Tuning a nanobody against a transferase

The target is a transferase, possibly just one domain of the full protein. The site is a stretch of loops near its N-terminus, mixing hydrophobic side chains with histidines, serines and charged residues.

Target sequence: MDIFIHHTAEISSEAKIGKGTKIWNDTQVREDCVIGKNCIIGKGVYIDKGVKIGDNCKIQNYACIYKGTNIGNGVFVGPHVVFANDKNPRAIKKSGQLKSESDWKIGQTKIKYGAAIGAGSIILPNVIIGKFSMIGAGSIVTKNVKDYATVFGNPAVERVVQKNKAKCRKK

Starting nanobody (VHH): EVQLVESGGGLVQAGESLRLSCAASGSSISKYNAGWYRQPPGKQREGVAAIFNNGVISYAESVKGRFAISKANAKNTVYLQMNSLRPEDTAVYYCKVSDFGIKYWGQGTQVTVSS

Folding the sequences together gives this model.
Amino acid sequence: MDIFIHHTAEISSEAKIGKGTKIWNDTQVREDCVIGKNCIIGKGVYIDKGVKIGDNCKIQNYACIYKGTNIGNGVFVGPHVVFANDKNPRAIKKSGQLKSESDWKIGQTKIKYGAAIGAGSIILPNVIIGKFSMIGAGSIVTKNVKDYATVFGNPAVERVVQKNKAKCRKK
Amino acid sequence: EVQLVESGGGLVQAGESLRLSCAASGSSISKYNAGWYRQPPGKQREGVAAIFNNGVISYAESVKGRFAISKANAKNTVYLQMNSLRPEDTAVYYCKVSDFGIKYWGQGTQVTVSS
């Protein structure tokens, strides 16, 4: 399948986009990004420099994927999800001058195979979201999420351990 | 630094064709995305066509099937073939080349389509 990129999208020449991927209106893809095959990237999505996104992902409208985020294969990212990358954000140094990129440390966040992140969720820096896990809509994820876990709320906590019939287990 | 000069505009009758050229100088545009925009009389500038550096091409719905964008890297030139022109295609046409955070625009060429 061919790549589709809406003519309003802003795609860096340094970005790599896999076969079959569709990128919709007003989406911005920064330099050194890698987006895998057969992804659907909605409108108004921001994909920051160096972000890696695997194959068969759905990234819904207006998701913000900041530097330091690594998304595996088969991941669903609901609309308006934000992957934060600065644990202690401030606009200015103690001097009152604007902080530069050298003035803070980028958090690292990994989203494993088949995870699903519900609409409007905020993923704090330095978390690992386990494979086939489910993040309920509007959740604030502050800690790692185990494989196959379902978490909700602010802060997101595990609610139900999946039983041995769930689609996520595939057995 | 890239400078862009559009040419090929003019007055034509509805149903006719025009080919716009956008000659780039200063640096190669081979790695840049390229596009055409237009500003109809009394309206805001709107996107018409884009060709991305990976070869992907996209058009505004109003011109799909009638216009064709191309980029000749050996000639450092972007083209817009405009077929089956309509009075509503009347506009100043602008060439753009870009990479994220960097944009270069031409000064525009007038296209006028009479009925």

Positions are counted sequentially along each chain, with no antibody numbering scheme. The site covers target residues I3 to H7, A9 to S13, I17 and Q28 to R30. All structures and outcomes here are computed, and none is measured. Each candidate is built on the running best and compared with it, beginning with the starting nanobody.

1. F100V changes a CDR3 phenylalanine that lies against the target's S12, Q28 and R30. Predicted binding is improved, and the change is carried forward. Valine keeps those neighbors and adds target E10, while binder V56 loses touch with target F4. A compact side chain may settle into this mostly polar patch more easily than a ring does.

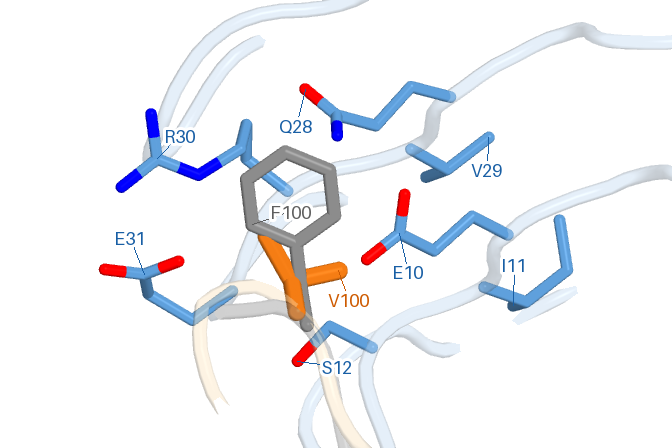
F100V near target E10, S12, Q28 and R30, with the old side chain in gray, the new one in orange and target residues in blue. These views use one predicted model apiece and draw its polar contacts as dashes; the text goes by what most predictions agree on, which may be fewer bonds.

2. Y59V replaces a CDR2 tyrosine that only grazes target H7. The candidate comes out behind in the prediction. Valine grazes H7 too, so the contacts don't explain the loss. The tyrosine may help support the nanobody's own structure.

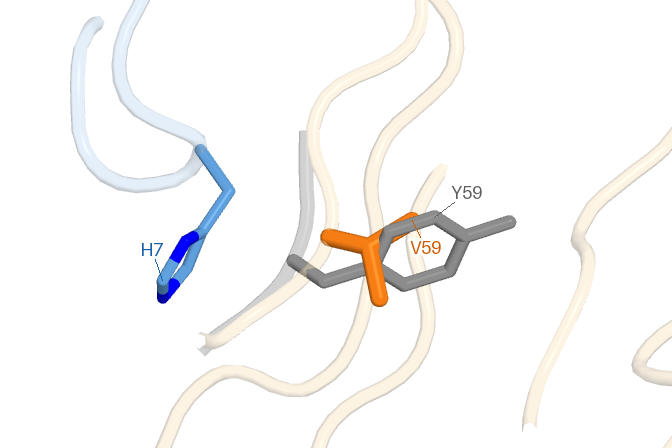
Y59V beside target H7.

3. F52V shrinks the CDR2 phenylalanine that rests on target I5, H7 and I11. This candidate is far less likely to bind, by the model, which finds no reliable placement for it. Valine is still hydrophobic, but probably too short to fill the space between the two target isoleucines.

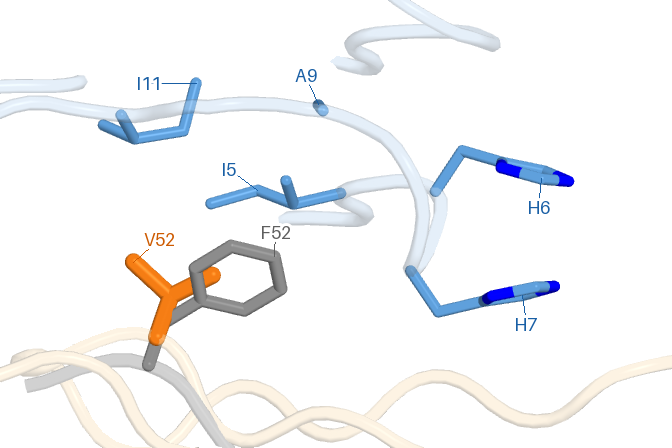
F52V laid onto the earlier design's pose, near target I5, H7 and I11.

4. F52D+D99L pairs a change at that same ring with one in CDR3, where D99 hydrogen-bonds to the side chain and backbone of target S13. Predicted binding is sharply reduced, and the pose is uncertain. Aspartate would put a charge against hydrophobic residues, and leucine's side chain cannot make hydrogen bonds. Either could be costly, and this pair can't separate them.

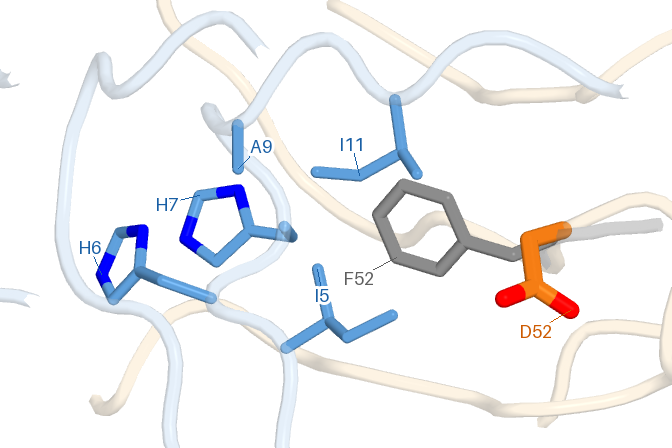
F52D laid onto the earlier design's pose, near target I5, H7 and I11.

5. V56I adds one carbon to a CDR2 valine in contact with target I3 and I5. The modelled interaction gets much weaker. Isoleucine touches the same residues, which leaves the size of the drop unexplained. One possibility is that the spot has no room for anything longer than valine.

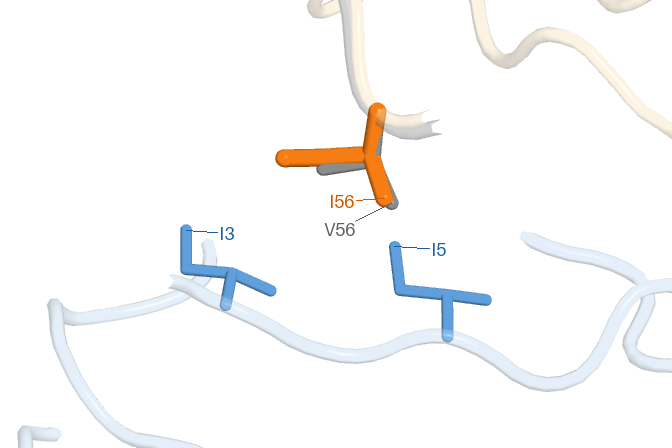
V56I next to target I3 and I5.

6. F52I puts a branched aliphatic side chain in place of the ring that meets target I5, H7 and I11. It scores below the running best in the prediction, though the loss is milder than with valine. Isoleucine still reaches all of those residues. Its extra length presumably recovers some hydrophobic contact without matching the broad face of phenylalanine.

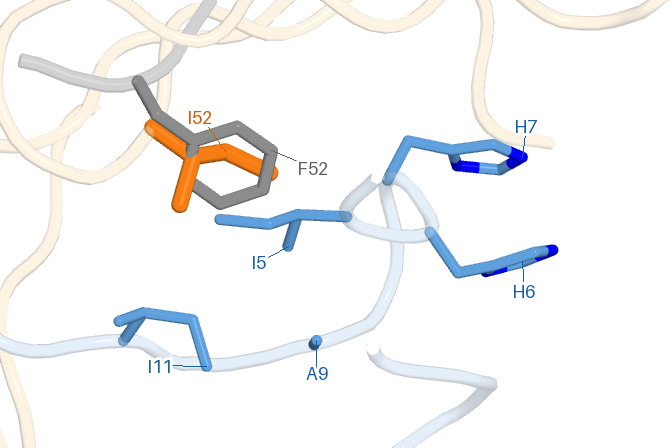
F52I among target I5, H7 and I11.

7. N53T alters a CDR2 asparagine that sits against target S13. The candidate comes out ahead in the prediction and becomes the running best, now carrying F100V+N53T. Threonine also sits against S13, with no new partner to account for the gain. A shorter polar side chain may simply fit better here.

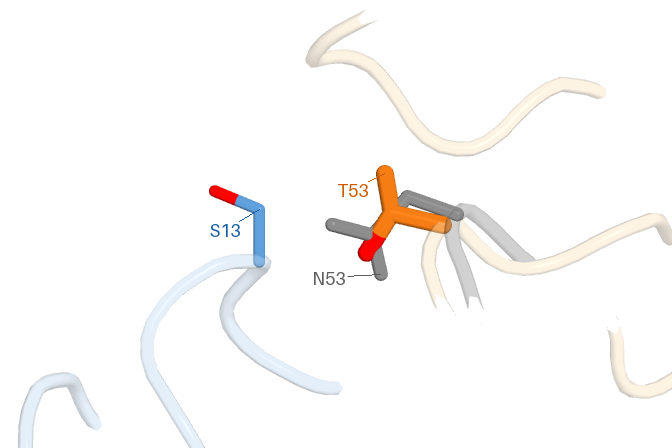
N53T beside target S13.

8. N33V+V56I changes the CDR1 asparagine that hydrogen-bonds to the backbone of target I11, along with the valine on target I3 and I5. Predicted binding falls steeply, and the model cannot settle on a pose. Valine at 33 would give up the hydrogen bond, but V56I alone already causes a large drop, so this says little about N33V.

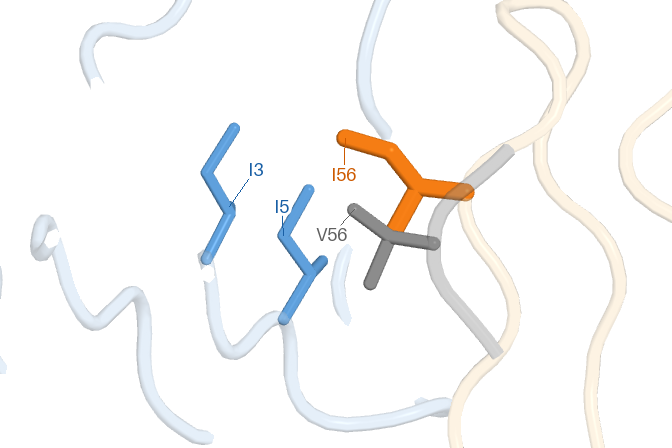
The V56I change, with target I3 and I5.

9. F52Y+G101I adds a hydroxyl to the ring, which in the running best touches target I5 and I11, and gives a side chain to a CDR3 glycine that just brushes target E10. Predicted binding is essentially unchanged, so neither is kept. Y52 retains the ring's contacts and hydrogen-bonds to the backbone of target H6, H7 and A9, while I101 meets target R30. The backbone of binder K31 also gains a hydrogen bond to target S13, and binder V100 reaches target I11. The new bonds may only repay the cost of taking polar groups out of water, or the two changes may offset each other.

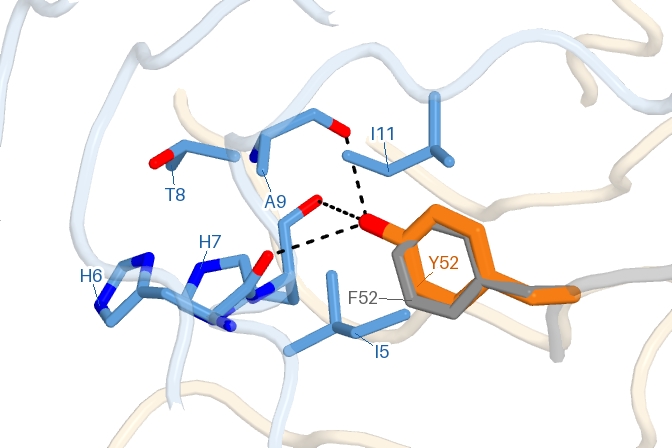
F52Y with target I5, H6, H7, A9 and I11.

10. F52N swaps the ring on target I5 and I11 for a small amide. By the model, binding becomes much less likely, and no dependable pose emerges. Asparagine is both shorter and more polar than phenylalanine, so it probably leaves the isoleucines poorly covered.

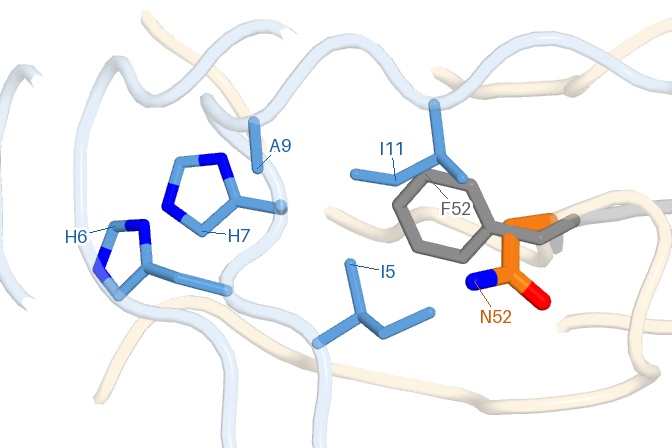
F52N near target I5, H7 and I11.

11. T53S+S58D makes two changes in CDR2. T53 lies against target S13, while S58 touches target H7 and hydrogen-bonds to the backbone of I5 and H7. The modelled interaction gets stronger, and both changes are carried forward. S53 stays on S13. D58 gives up the bond to I5, but contacts F4, H6 and H7 and hydrogen-bonds to both the backbone and side chain of H7. Binder F52 picks up target H6 and H7, and binder D99 picks up target S12. Wider coverage of the histidine stretch is a plausible cause, though neither change is tested alone.

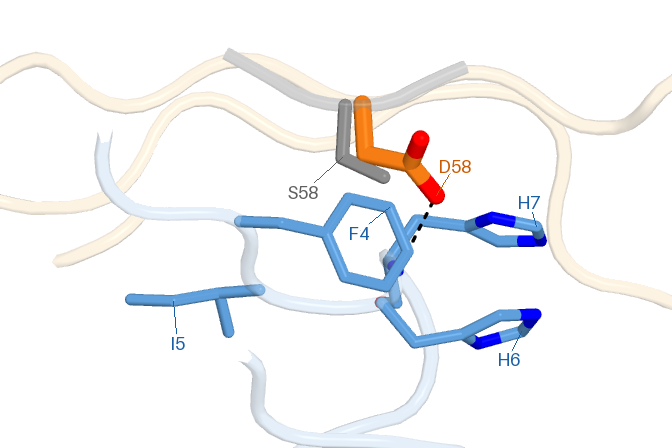
S58D alongside target F4, I5, H6 and H7.

12. A50P replaces a CDR2 alanine that touches target H7. The candidate lands far behind in the prediction, without a trustworthy pose. Proline restricts the backbone and removes its amide hydrogen, which could distort the strand leading up to F52.

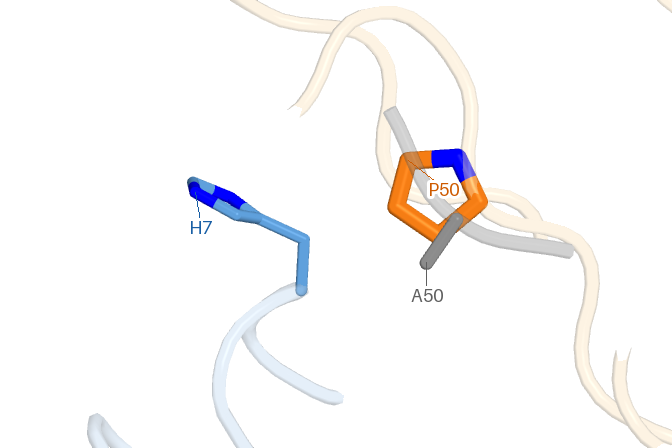
A50P beside target H7.

13. F52L+Y59V changes the ring, now in contact with target I5, H6, H7 and I11, and the tyrosine at the edge of H7. Predicted binding is greatly reduced, and the placement is again unreliable. Y59V is unfavorable by itself, so leucine's share is unknown, although the result fits the losses seen with other nonaromatic residues at 52.

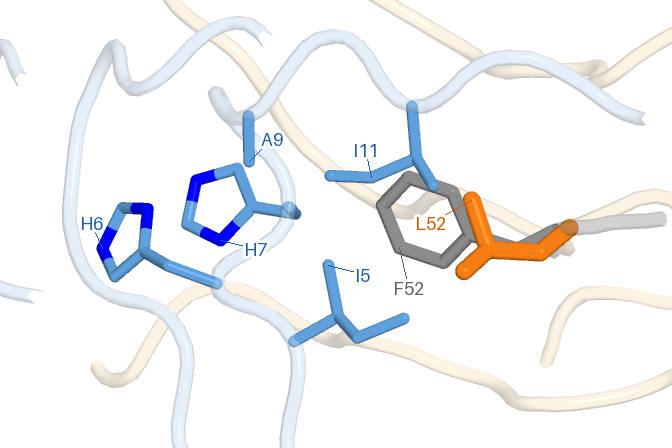
F52L laid onto the earlier design's pose, near target I5, H6, H7 and I11.

14. N33S+D58W shortens the asparagine bonded to the backbone of target I11 and replaces the aspartate that contacts target F4, H6 and H7 and hydrogen-bonds to H7. The pair scores above the running best in the prediction and takes its place. S33 only skims I11. W58 covers F4, H6 and H7 without the aspartate's hydrogen bonds, while binder framework residue Y37 now touches H7 and hydrogen-bonds to it. Binder F52 loses target H6, and binder D99 no longer presses against target S12 and S13, though it keeps its hydrogen bonds. A large ring among the target's aromatic side chains may outweigh these losses, but the gain belongs to the pair.

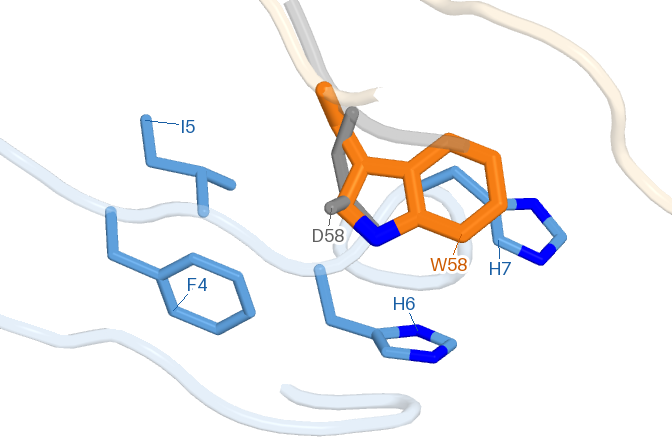
D58W alongside target F4, I5, H6 and H7.

15. F52Y+V56I enlarges both the ring on target I5, H7 and I11 and the valine on target I3 and I5. The modelled interaction weakens a great deal. Y52 touches I5 and I11 and again hydrogen-bonds to the backbone of H6, H7 and A9. I56 keeps the valine's partners, and the backbone of binder G101 gains a hydrogen bond to target E10. These contacts don't explain the drop, but V56I is the likelier cause, given its result alone.

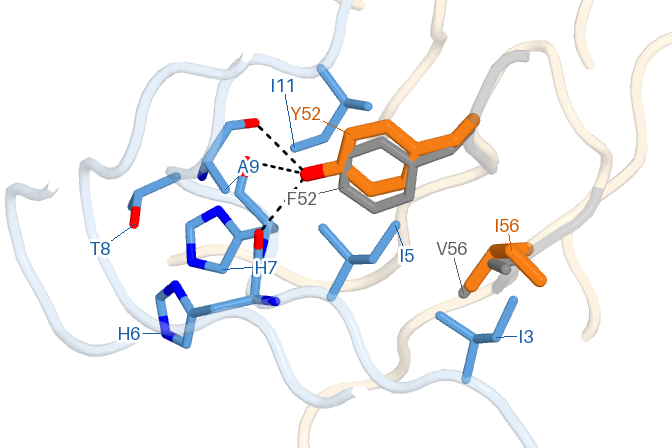
F52Y+V56I with target I3, I5, H6, H7, A9 and I11.

16. V100N puts an amide in place of the CDR3 valine, which now nestles against target E10, I11, S12 and Q28. Predicted binding is reduced. Asparagine makes a hydrogen bond to S12 but loses the valine's close packing. Taken with the phenylalanine comparison, this suggests that the position suits a side chain that is both compact and nonpolar.

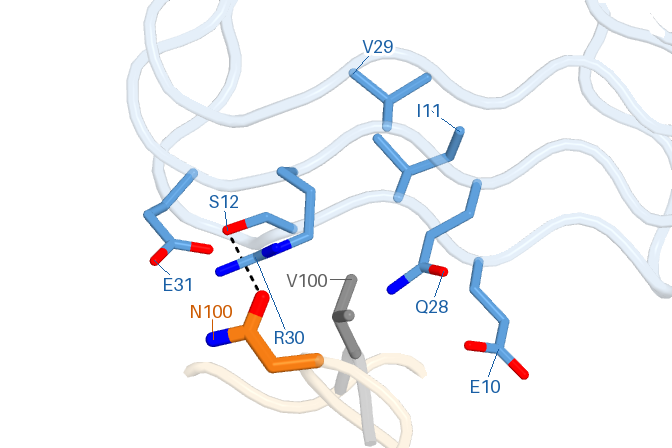
V100N near target E10, I11, S12 and Q28.

17. V56R+W58H changes the valine on target I3 and I5 and the tryptophan on target F4, H6 and H7. The candidate scores far below the running best, and its predicted pose is too uncertain to read. Arginine would bring a long, charged side chain to a hydrophobic spot, while histidine offers less surface than tryptophan. Either or both could be responsible.

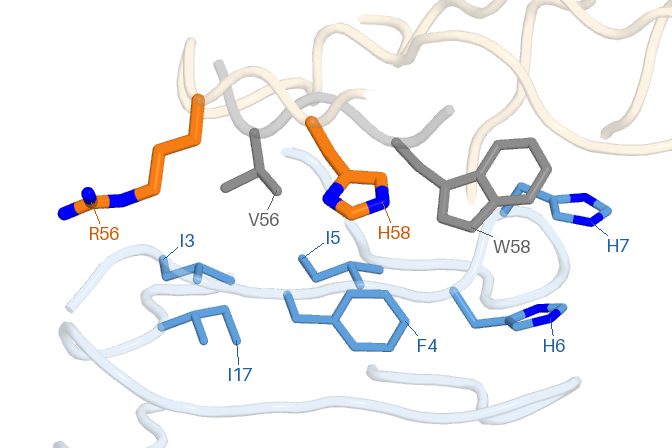
V56R+W58H near target I3, F4, I5, H6 and H7.

18. G101D puts a negative charge on the CDR3 glycine at the fringe of target E10. Predicted binding stays about level, and the glycine is retained. D101 forms a salt bridge with target R30 but also sits close to the negatively charged E10, while binder V100 regains contact with R30. The attraction and repulsion may roughly cancel.

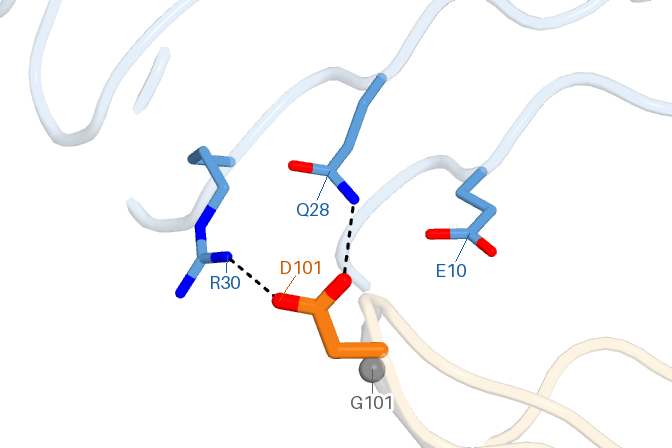
G101D with target E10, Q28 and R30.

The best design overall is candidate 14, which differs from the start by N33S+N53S+S58W+F100V. Its predicted binding is greatly improved over the starting nanobody, and the model is confident in its interface.

Final sequence: EVQLVESGGGLVQAGESLRLSCAASGSSISKYSAGWYRQPPGKQREGVAAIFSNGVIWYAESVKGRFAISKANAKNTVYLQMNSLRPEDTAVYYCKVSDVGIKYWGQGTQVTVSS

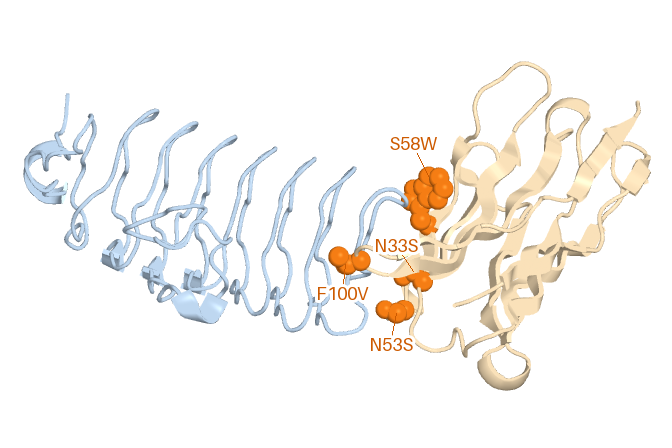
The whole final complex, with the target in pale blue, the binder in pale orange and the side chains that differ from the start as orange spheres.

For this target, the predictions favor a hydrophobic and aromatic CDR2 surface laid along target I3 to H7 and I11. Binder position 52 does best with an aromatic ring: phenylalanine is retained, and tyrosine breaks even in one pairing. Valine suits 56, against target I3 and I5. Tryptophan at 58, introduced together with serine at 33, covers target F4, H6 and H7, with binder A50 and Y37 also meeting H7.

On the other side of the site, the predictions favor compact, nonpolar valine at binder 100 and a small hydroxyl-bearing residue at 53. Binder D99 hydrogen-bonds to target S13, and binder K103 forms a salt bridge with target E10. Both persist from the start, though neither is tested alone. Position 101 shows no predicted benefit from the side chains tried.

The model argues against nonaromatic residues at 52, anything larger than valine at 56, proline at 50, valine at 59 and asparagine at 100. Extra hydrogen bonds or salt bridges do not reliably raise predicted binding here, and the fit of the nonpolar side chains appears to matter more.